Student: What is the target, and where is its binding site?

Tutor: It is the bacillithiol system redox-active protein YtxJ. The site lies mainly on its C-terminal helix and the neighbouring strands and loops.

Student: Here is the target sequence: MAQYREIDSIEQWNEALKGSTERPLVVFKHSTTCPVSANAHREFQEYLDSNAREDADYVLVKVIESRPVSNQIAEDTAVTHASPQILLVQNKEKVWTTSHWAITKEHITAVLD

And here is the starting binder, a nanobody: EVQLLESGGGEVQPGGSLRLSCAASGFTFSDYYMSWYRQAPGKQREWVSTITDSGRTYYAESVKGRFTISRDNAKNTLYLQMSSLRAEDTAVYYCAREPAVRIRGLYSPAEEVWGQGTLVTVKP

Predicted complex (target, then binder):
Amino acid sequence: MAQYREIDSIEQWNEALKGSTERPLVVFKHSTTCPVSANAHREFQEYLDSNAREDADYVLVKVIESRPVSNQIAEDTAVTHASPQILLVQNKEKVWTTSHWAITKEHITAVLD
Amino acid sequence: EVQLLESGGGEVQPGGSLRLSCAASGFTFSDYYMSWYRQAPGKQREWVSTITDSGRTYYAESVKGRFTISRDNAKNTLYLQMSSLRAEDTAVYYCAREPAVRIRGLYSPAEEVWGQGTLVTVKP
Repeated sequence: MAQYREIDSIEQWNEALKGSTERPLVVFKHSTTCPVSANAHREFQEYLDSNAREDADYVLVKVIESRPVSNQIAEDTAVTHASPQILLVQNKEKVWTTSHWAITKEHITAVLD
Repeated sequence: EVQLLESGGGEVQPGGSLRLSCAASGFTFSDYYMSWYRQAPGKQREWVSTITDSGRTYYAESVKGRFTISRDNAKNTLYLQMSSLRAEDTAVYYCAREPAVRIRGLYSPAEEVWGQGTLVTVKP
């Protein structure tokens, strides 16, 4: 089992991104008012509760409440913003991303296998 | 040039079967995770199934037990065997090379690559 930590500052994002040079970093972009994002968040939590790799770091950003962080993630990874969106980052580079209804526990499990 | 070309779509009665194929070229097929996605008219694209470079398979809950993904690395071909088809399976099915590739235990970035799609219609 694993847990995510919520990030809400540029400093926290910079620390997470730096950590991606040592451990895979999984970033979940969440919109708290969107039903599609609520579903994706549930799927992400189920992944963390059951199948999660313990050798990876997991972070969540609320894209409305922490807009500057969300924008910085898009810039640093060169991934066009979407919400919900999940990204796999290694060595400060995006390795995989998906969004919306493609964010499922089984898809995350498959990609991180 | 990296290319993915789907085939095998068509019309089928409920409960019927189809086998989709995806011919891959321009890259080392055996190194990549490969997936099927689908998009019904007016809906967002959804993930269907993934097969890893080592042959481990994963399925969306909606297709588990009815669809089987497989690959033939000697022929650079990805397959999706669909059975017990339902009206809700009607969609354009896309073959995709997943951008998360694992080489020597490390994830490496790769360009996302999609086919043009093949239409599957399950009659009402």

Tutor: Numbering runs sequentially along each chain, with no antibody scheme. Every structure and outcome here is a computed prediction, with no laboratory measurement behind it.

Student: The first candidate has Y59->N in CDR2, plus R102->I and S108->W in CDR3. Y59 grazes target E106, S108 grazes target V95, and R102 has no steady partner. Help, hindrance or neither?

Tutor: A predicted hindrance. I102 packs against target Q90 and V95, and its backbone bonds to target R53. N59 still grazes, W108 makes no lasting contact, and binder Y107 loses its backbone hydrogen bond to target Q90. Binder E61 also ends up near target E106, so repulsion may contribute.

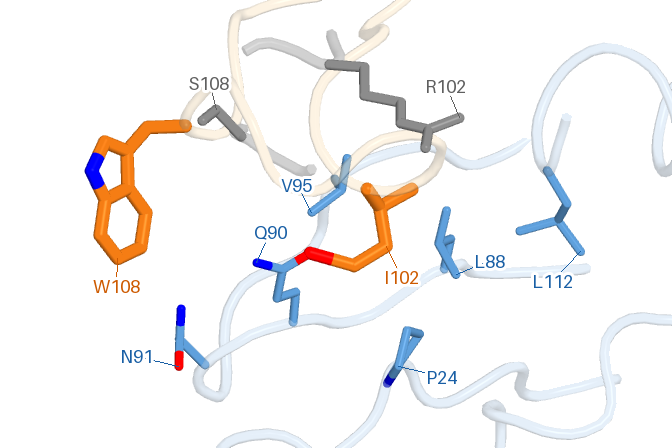
R102->I and S108->W near target Q90 and V95, with the old binder overlaid on the new pose, old side chains gray, new ones orange and target residues blue. Throughout, dashed lines are the polar contacts of just the one model drawn; the description keeps to bonds found in a majority of the models.

Student: Next come Y33->F in CDR1, with E98->D and A100->S in CDR3. Y33 hydrogen-bonds to the backbone of target D113, E98 brushes target W96 and H107, and A100 has no regular contact. True or false: binding strengthens?

Tutor: False; predicted binding weakens. Lacking the hydroxyl, F33 loses that bond and only skims target A110 and V111. D98 brushes only target H107, and S100 adds nothing. The lost bond is a plausible cause, though it isn't isolated.

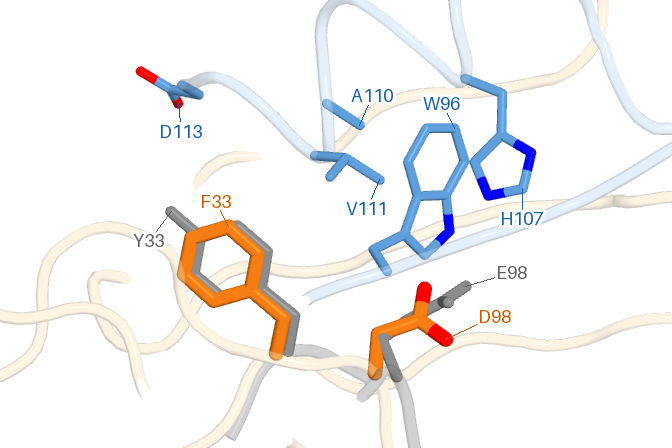
Y33->F and E98->D with target W96, H107, V111 and D113.

Student: Consider Y33->L with P99->D and Y107->L in CDR3. Y33 has that backbone bond, and P99 rests on target W96. Y107 lies against target R53, L88, Q90, V95 and L112, hydrogen-bonding to R53, Q90 and L112. Is this a downgrade?

Tutor: No, a large predicted upgrade, and it becomes the current lead. L33 packs against target V111. D99 stays on target W96, adding a salt bridge to target K94 and a hydrogen bond to the backbone of target T97. L107 keeps target V95 and its backbone bond to target Q90. In the framework, binder Q44 gains a bond to target W101, while binder Y37 loses one to target H107. Matching hydrophobic and charged partners probably helps, but no replacement can take sole credit.

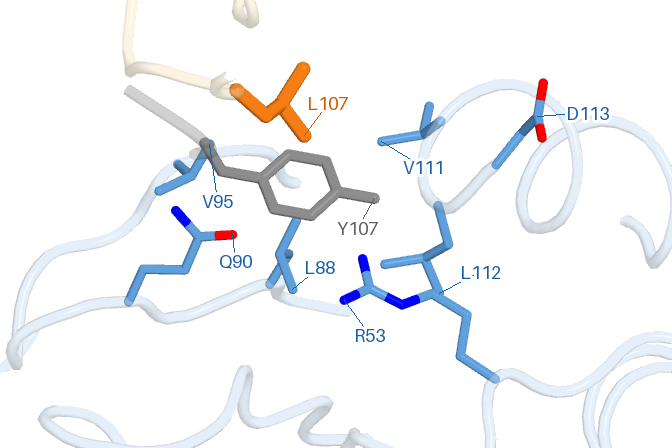
Y107->L among target R53, L88, Q90, V95 and L112.

Student: How would binding shift with Y59->R alone, where the tyrosine just reaches target E106?

Tutor: It is predicted to stay about level, so the current lead stands. R59 also just reaches that glutamate and forms no salt bridge, despite the opposite charge.

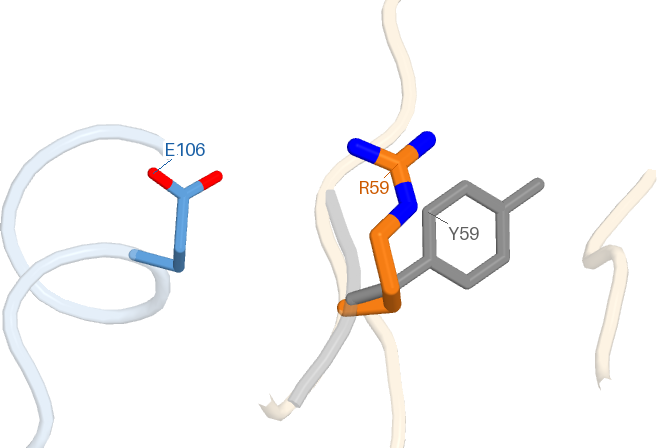
Y59->R beside target E106.

Student: Binder A100 now lightly touches target V95 and W96. What does A100->V do to affinity?

Tutor: It raises predicted affinity and is carried forward. V100 packs against target W96, and the extra hydrophobic surface apparently outweighs losing binder E98's bond to that tryptophan and binder L107's packing with target V95.

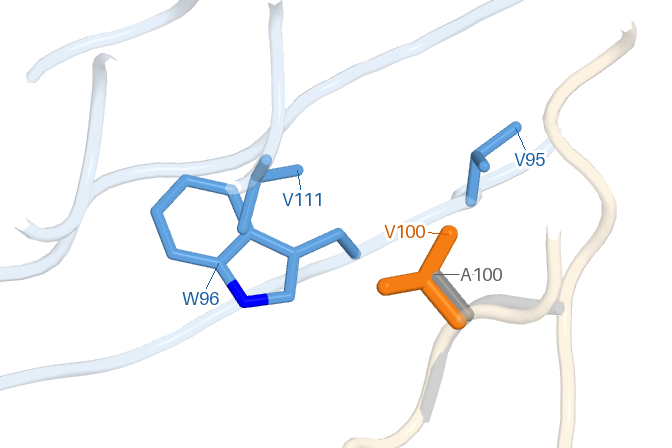
A100->V with target V95, W96 and V111.

Student: Take R56->L, Y59->H and E98->A. In CDR2, R56 forms a salt bridge with target D113 and Y59 grazes target E106, while E98 now hydrogen-bonds to target H107. What is your verdict?

Tutor: A hindrance, as modelled. L56 merely brushes target D113, H59 still grazes, and A98 loses contact. Removing those polar links probably costs more than is gained from a new salt bridge between binder K64 and target E106, which also has binder E61's like charge nearby.

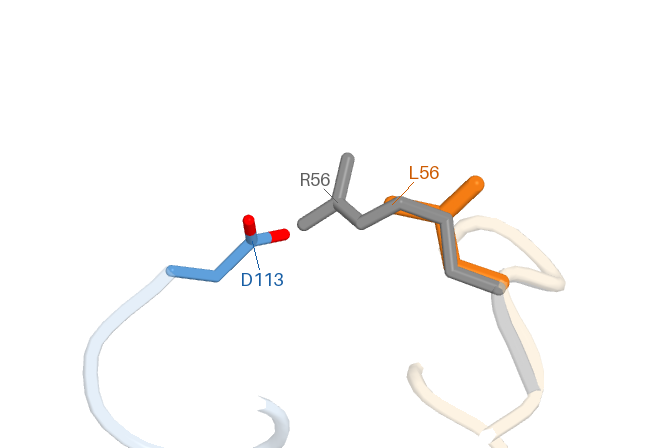
R56->L beside target D113.

Student: In CDR3, S108 skims target V95 and P109 packs against it. True or false: S108->L with P109->L strengthens binding?

Tutor: False; computed binding is far weaker. The leucines keep much the same contacts, so those don't explain it. Proline's rigidity may help shape the loop.

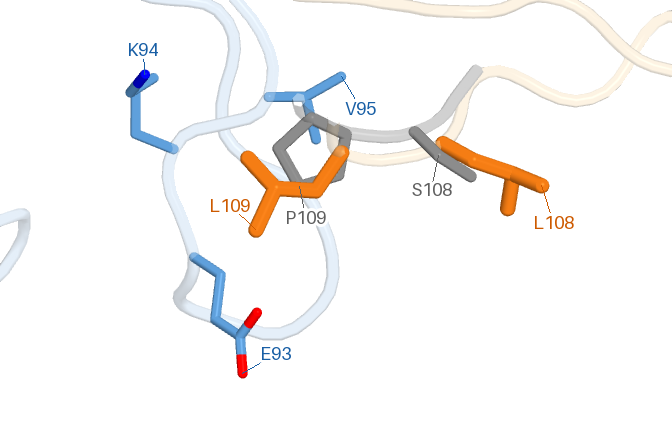
S108->L and P109->L near target E93, K94 and V95.

Student: Binder L33 sits against target V111. Is L33->V a downgrade?

Tutor: Yes, a steep predicted downgrade, with no reliable bound arrangement. Valine is hydrophobic too, but shorter, so leucine's reach probably matters.

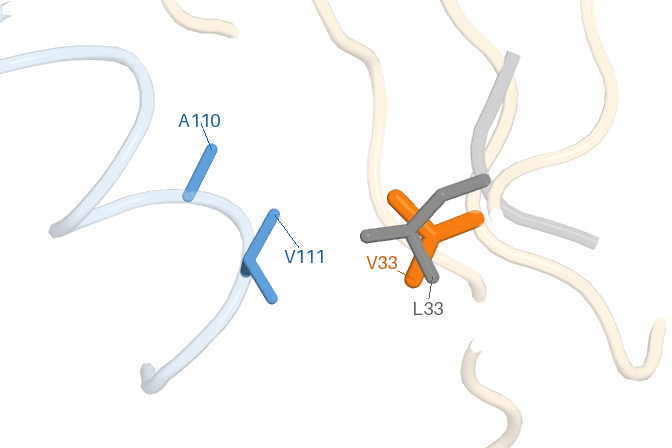
L33->V near target A110 and V111.

Student: In CDR2, T50 rests on target A110, while Y58 covers target E106, T109 and A110 and hydrogen-bonds to target D113. How would binding shift with T50->W and Y58->L?

Tutor: It is expected to weaken greatly, and the binder cannot be placed with confidence. Tryptophan may crowd the helix, and leucine lacks tyrosine's ring and hydroxyl; either could be responsible.

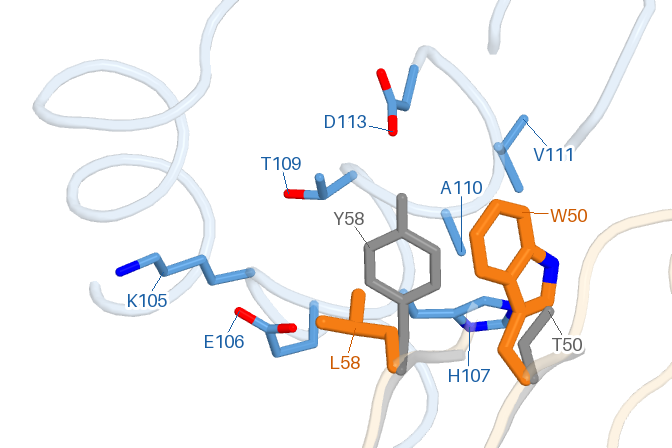
T50->W and Y58->L overlaid on the earlier design's pose, near target E106, T109, A110 and D113.

Student: Binder E98 bonds to target H107, and binder D99 engages target K94, W96 and T97. What do E98->L and D99->L do to affinity?

Tutor: They lower predicted affinity sharply, leaving no trustworthy pose. The likely reason is that leucine side chains cannot supply the carboxylates' hydrogen bonds or salt bridge.

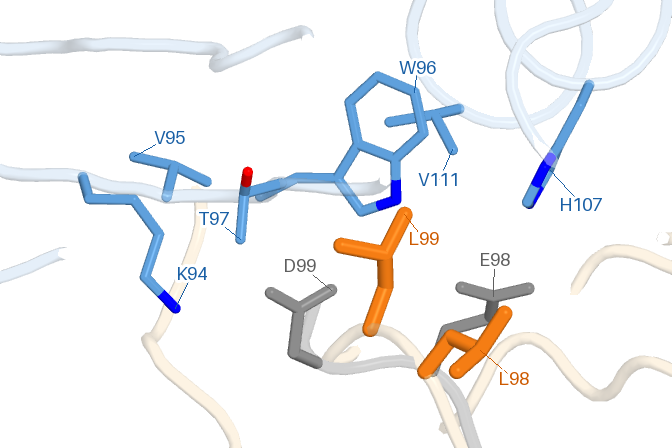
E98->L and D99->L overlaid on the earlier design's pose, near target K94, W96, T97 and H107.

Student: Y59->R comes up again, now alongside binder V100, with Y59 still grazing target E106. Help, hindrance or neither?

Tutor: Neither, by prediction, and it isn't kept. R59 hardly touches the glutamate, suggesting a position at the interface's edge.

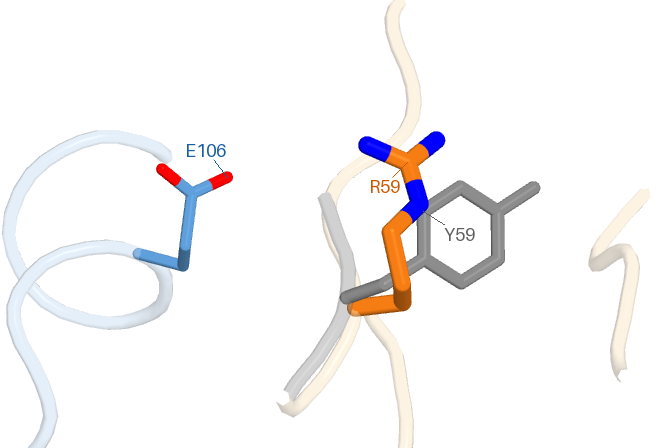
Y59->R next to target E106.

Student: In the current lead, R102 hydrogen-bonds to the backbone of target V111 and D113. True or false: R102->T strengthens binding?

Tutor: False; modelled binding gets much weaker. T102 has no steady contact, and binder L107 loses its backbone bond to target Q90. Arginine's long, positive side chain probably suits the carbonyls exposed where the helix ends, beyond threonine's reach.

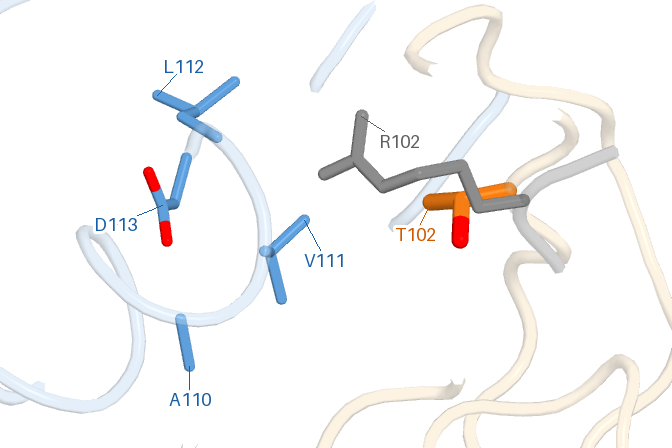
R102->T near target V111, L112 and D113.

Student: Is E98->V alone a downgrade? The glutamate hydrogen-bonds to target H107.

Tutor: Yes, a large one in the prediction. V98 only brushes target W96, and new packing between binder V100 and target V95 doesn't compensate. This position appears to need a polar group long enough to reach the histidine.

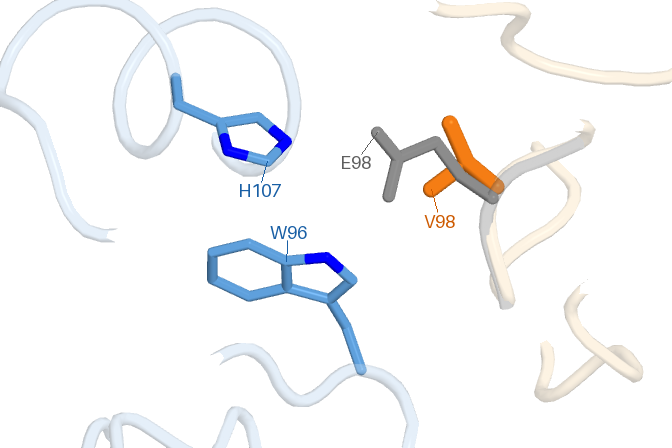
E98->V with target W96 and H107.

Student: Binder Y58 lies along the target helix and bonds to target D113, and binder P109 rests on target V95. How would binding shift with Y58->V and P109->E?

Tutor: It is predicted to weaken severely. There is no dependable pose to read contacts from, but losing either the aromatic surface or the loop's stiffness could explain it.

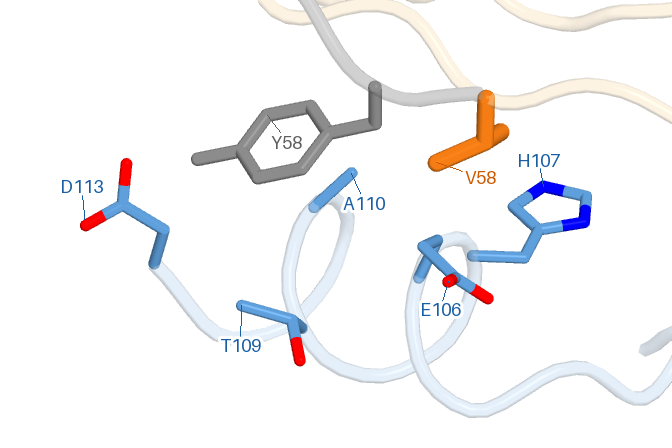
Y58->V near target E106, T109, A110 and D113.

Student: What do L33->K, T52->D and Y58->R do to affinity? L33 meets target V111, T52 in CDR2 skims target A110, and Y58 has those same helix contacts.

Tutor: Expected affinity falls a long way, and no convincing complex emerges. Charges may be poorly tolerated where leucine and tyrosine pack, and D52 might repel target D113.

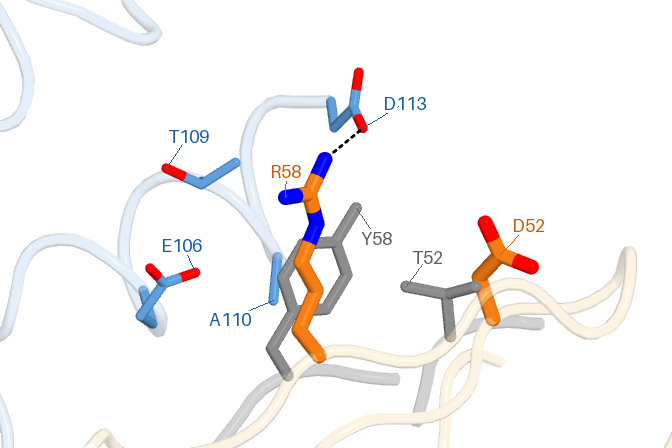
Y58->R and T52->D near target E106, T109, A110 and D113.

Student: What is your verdict on D99->L alone? The aspartate pairs with target K94, rests on target W96 and bonds to the backbone of target T97.

Tutor: A major predicted hindrance. L99 packs against target V95 and W96, but the salt bridge and hydrogen bond vanish, and binder Q44, V100 and L107 lose interactions too. Packing seems a poor substitute for the carboxylate here.

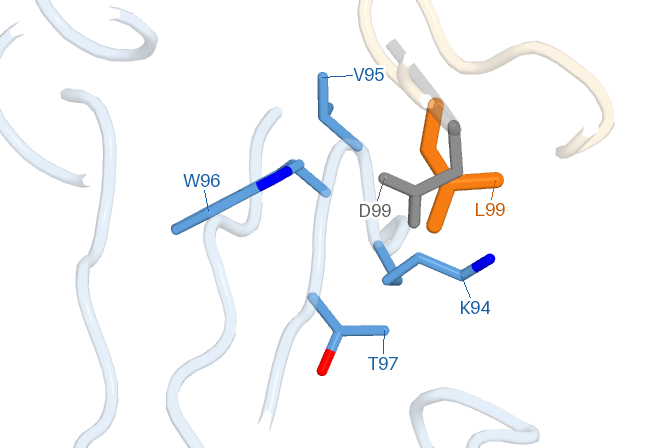
D99->L with target K94, V95, W96 and T97.

Student: S35 in CDR1 lightly touches target H107, while binder Y58 spans target E106, T109, A110 and D113. Is S35->D with Y58->I a downgrade?

Tutor: Yes, a computed downgrade. D35 has no steady partner, and I58 packs against target E106 and H107 without bonding to target D113. Binder L33 and Q44 lose contacts as binder W47, T50 and R56 gain others, suggesting a shift to a less favorable fit.

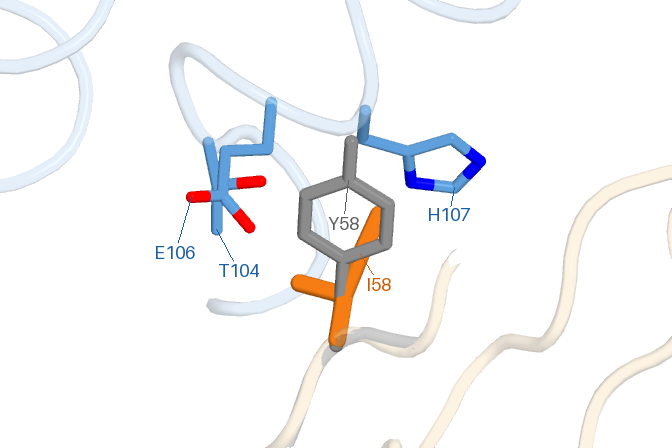
Y58->I near target T104, E106 and H107, with the old binder overlaid on the new pose.

Student: Binder V100 leans on target W96, and binder P109 on target V95. How would binding shift with V100->W and P109->L?

Tutor: It is expected to weaken drastically, and the pose becomes uncertain. Tryptophan may be too bulky, though every candidate that replaces this proline fares badly, so the blame can't be assigned.

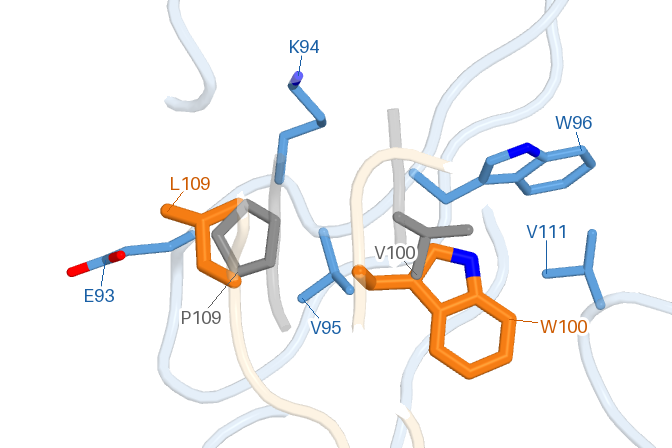
V100->W and P109->L near target V95, W96 and V111.

Student: F29 in CDR1 has no steady target contact, and binder T52 just reaches target A110. What do F29->L and T52->K do to affinity?

Tutor: They raise predicted affinity, making this candidate the current lead. K52 packs against target A110 and hydrogen-bonds to the backbone of target A110 and D113. Binder R102 adds a bond to the backbone of target L112, and binder Q44 and V100 gain packing with target H100 and V111, respectively. Lysine plausibly suits the carbonyls at the helix's end. L29 still has no steady contact, but an indirect contribution can't be excluded.

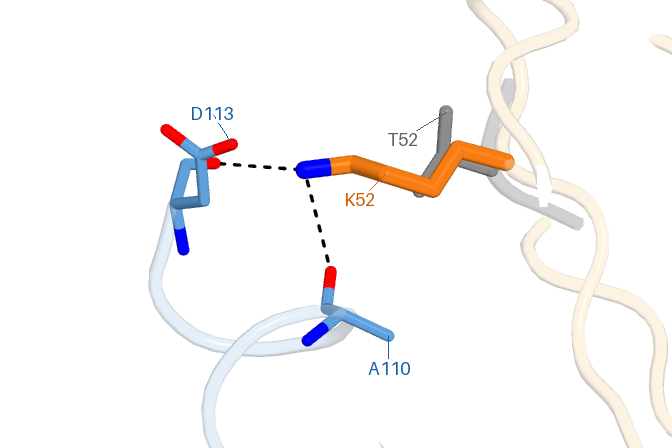
T52->K beside target A110 and D113.

Student: Which design is best overall?

Tutor: That one, which is predicted to bind far better than the start, with a confidently modelled interface. It carries F29->L, Y33->L, T52->K, P99->D, A100->V and Y107->L.

Its sequence is: EVQLLESGGGEVQPGGSLRLSCAASGFTLSDYLMSWYRQAPGKQREWVSTIKDSGRTYYAESVKGRFTISRDNAKNTLYLQMSSLRAEDTAVYYCAREDVVRIRGLLSPAEEVWGQGTLVTVKP

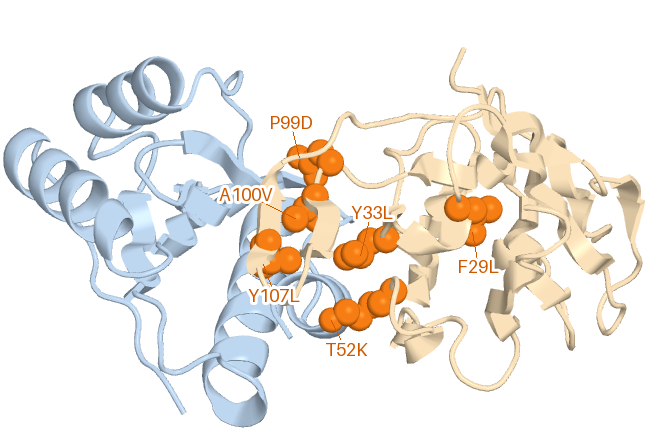
The whole final complex, with the target pale blue, the binder pale orange and side chains that differ from the start as orange spheres.

Student: So what does this target want from a binder?

Tutor: The predictions favor long, positive side chains around the end of the target helix: binder K52 and R102 for its backbone, and binder R56 for target D113. They also favor acidic binder residues, with E98 reaching target H107 and D99 reaching target K94 and T97.

For packing, they favor a close match in size: binder L33 against target V111, binder V100 against target W96, and binder Y58 along the helix, though that tyrosine is never replaced alone. Binder L107 and P109 cover the strand side of the site, while framework Q44, E46 and W47 meet the loop around target W101.

They argue against shortening binder L33 or R102 and against making binder E98 or D99 hydrophobic. Less certainly, since those replacements come in groups, they discourage removing binder P109 or putting tryptophan at binder positions 50 or 100. Arginine at binder position 59 offers no predicted gain, so an opposite charge nearby is not enough by itself.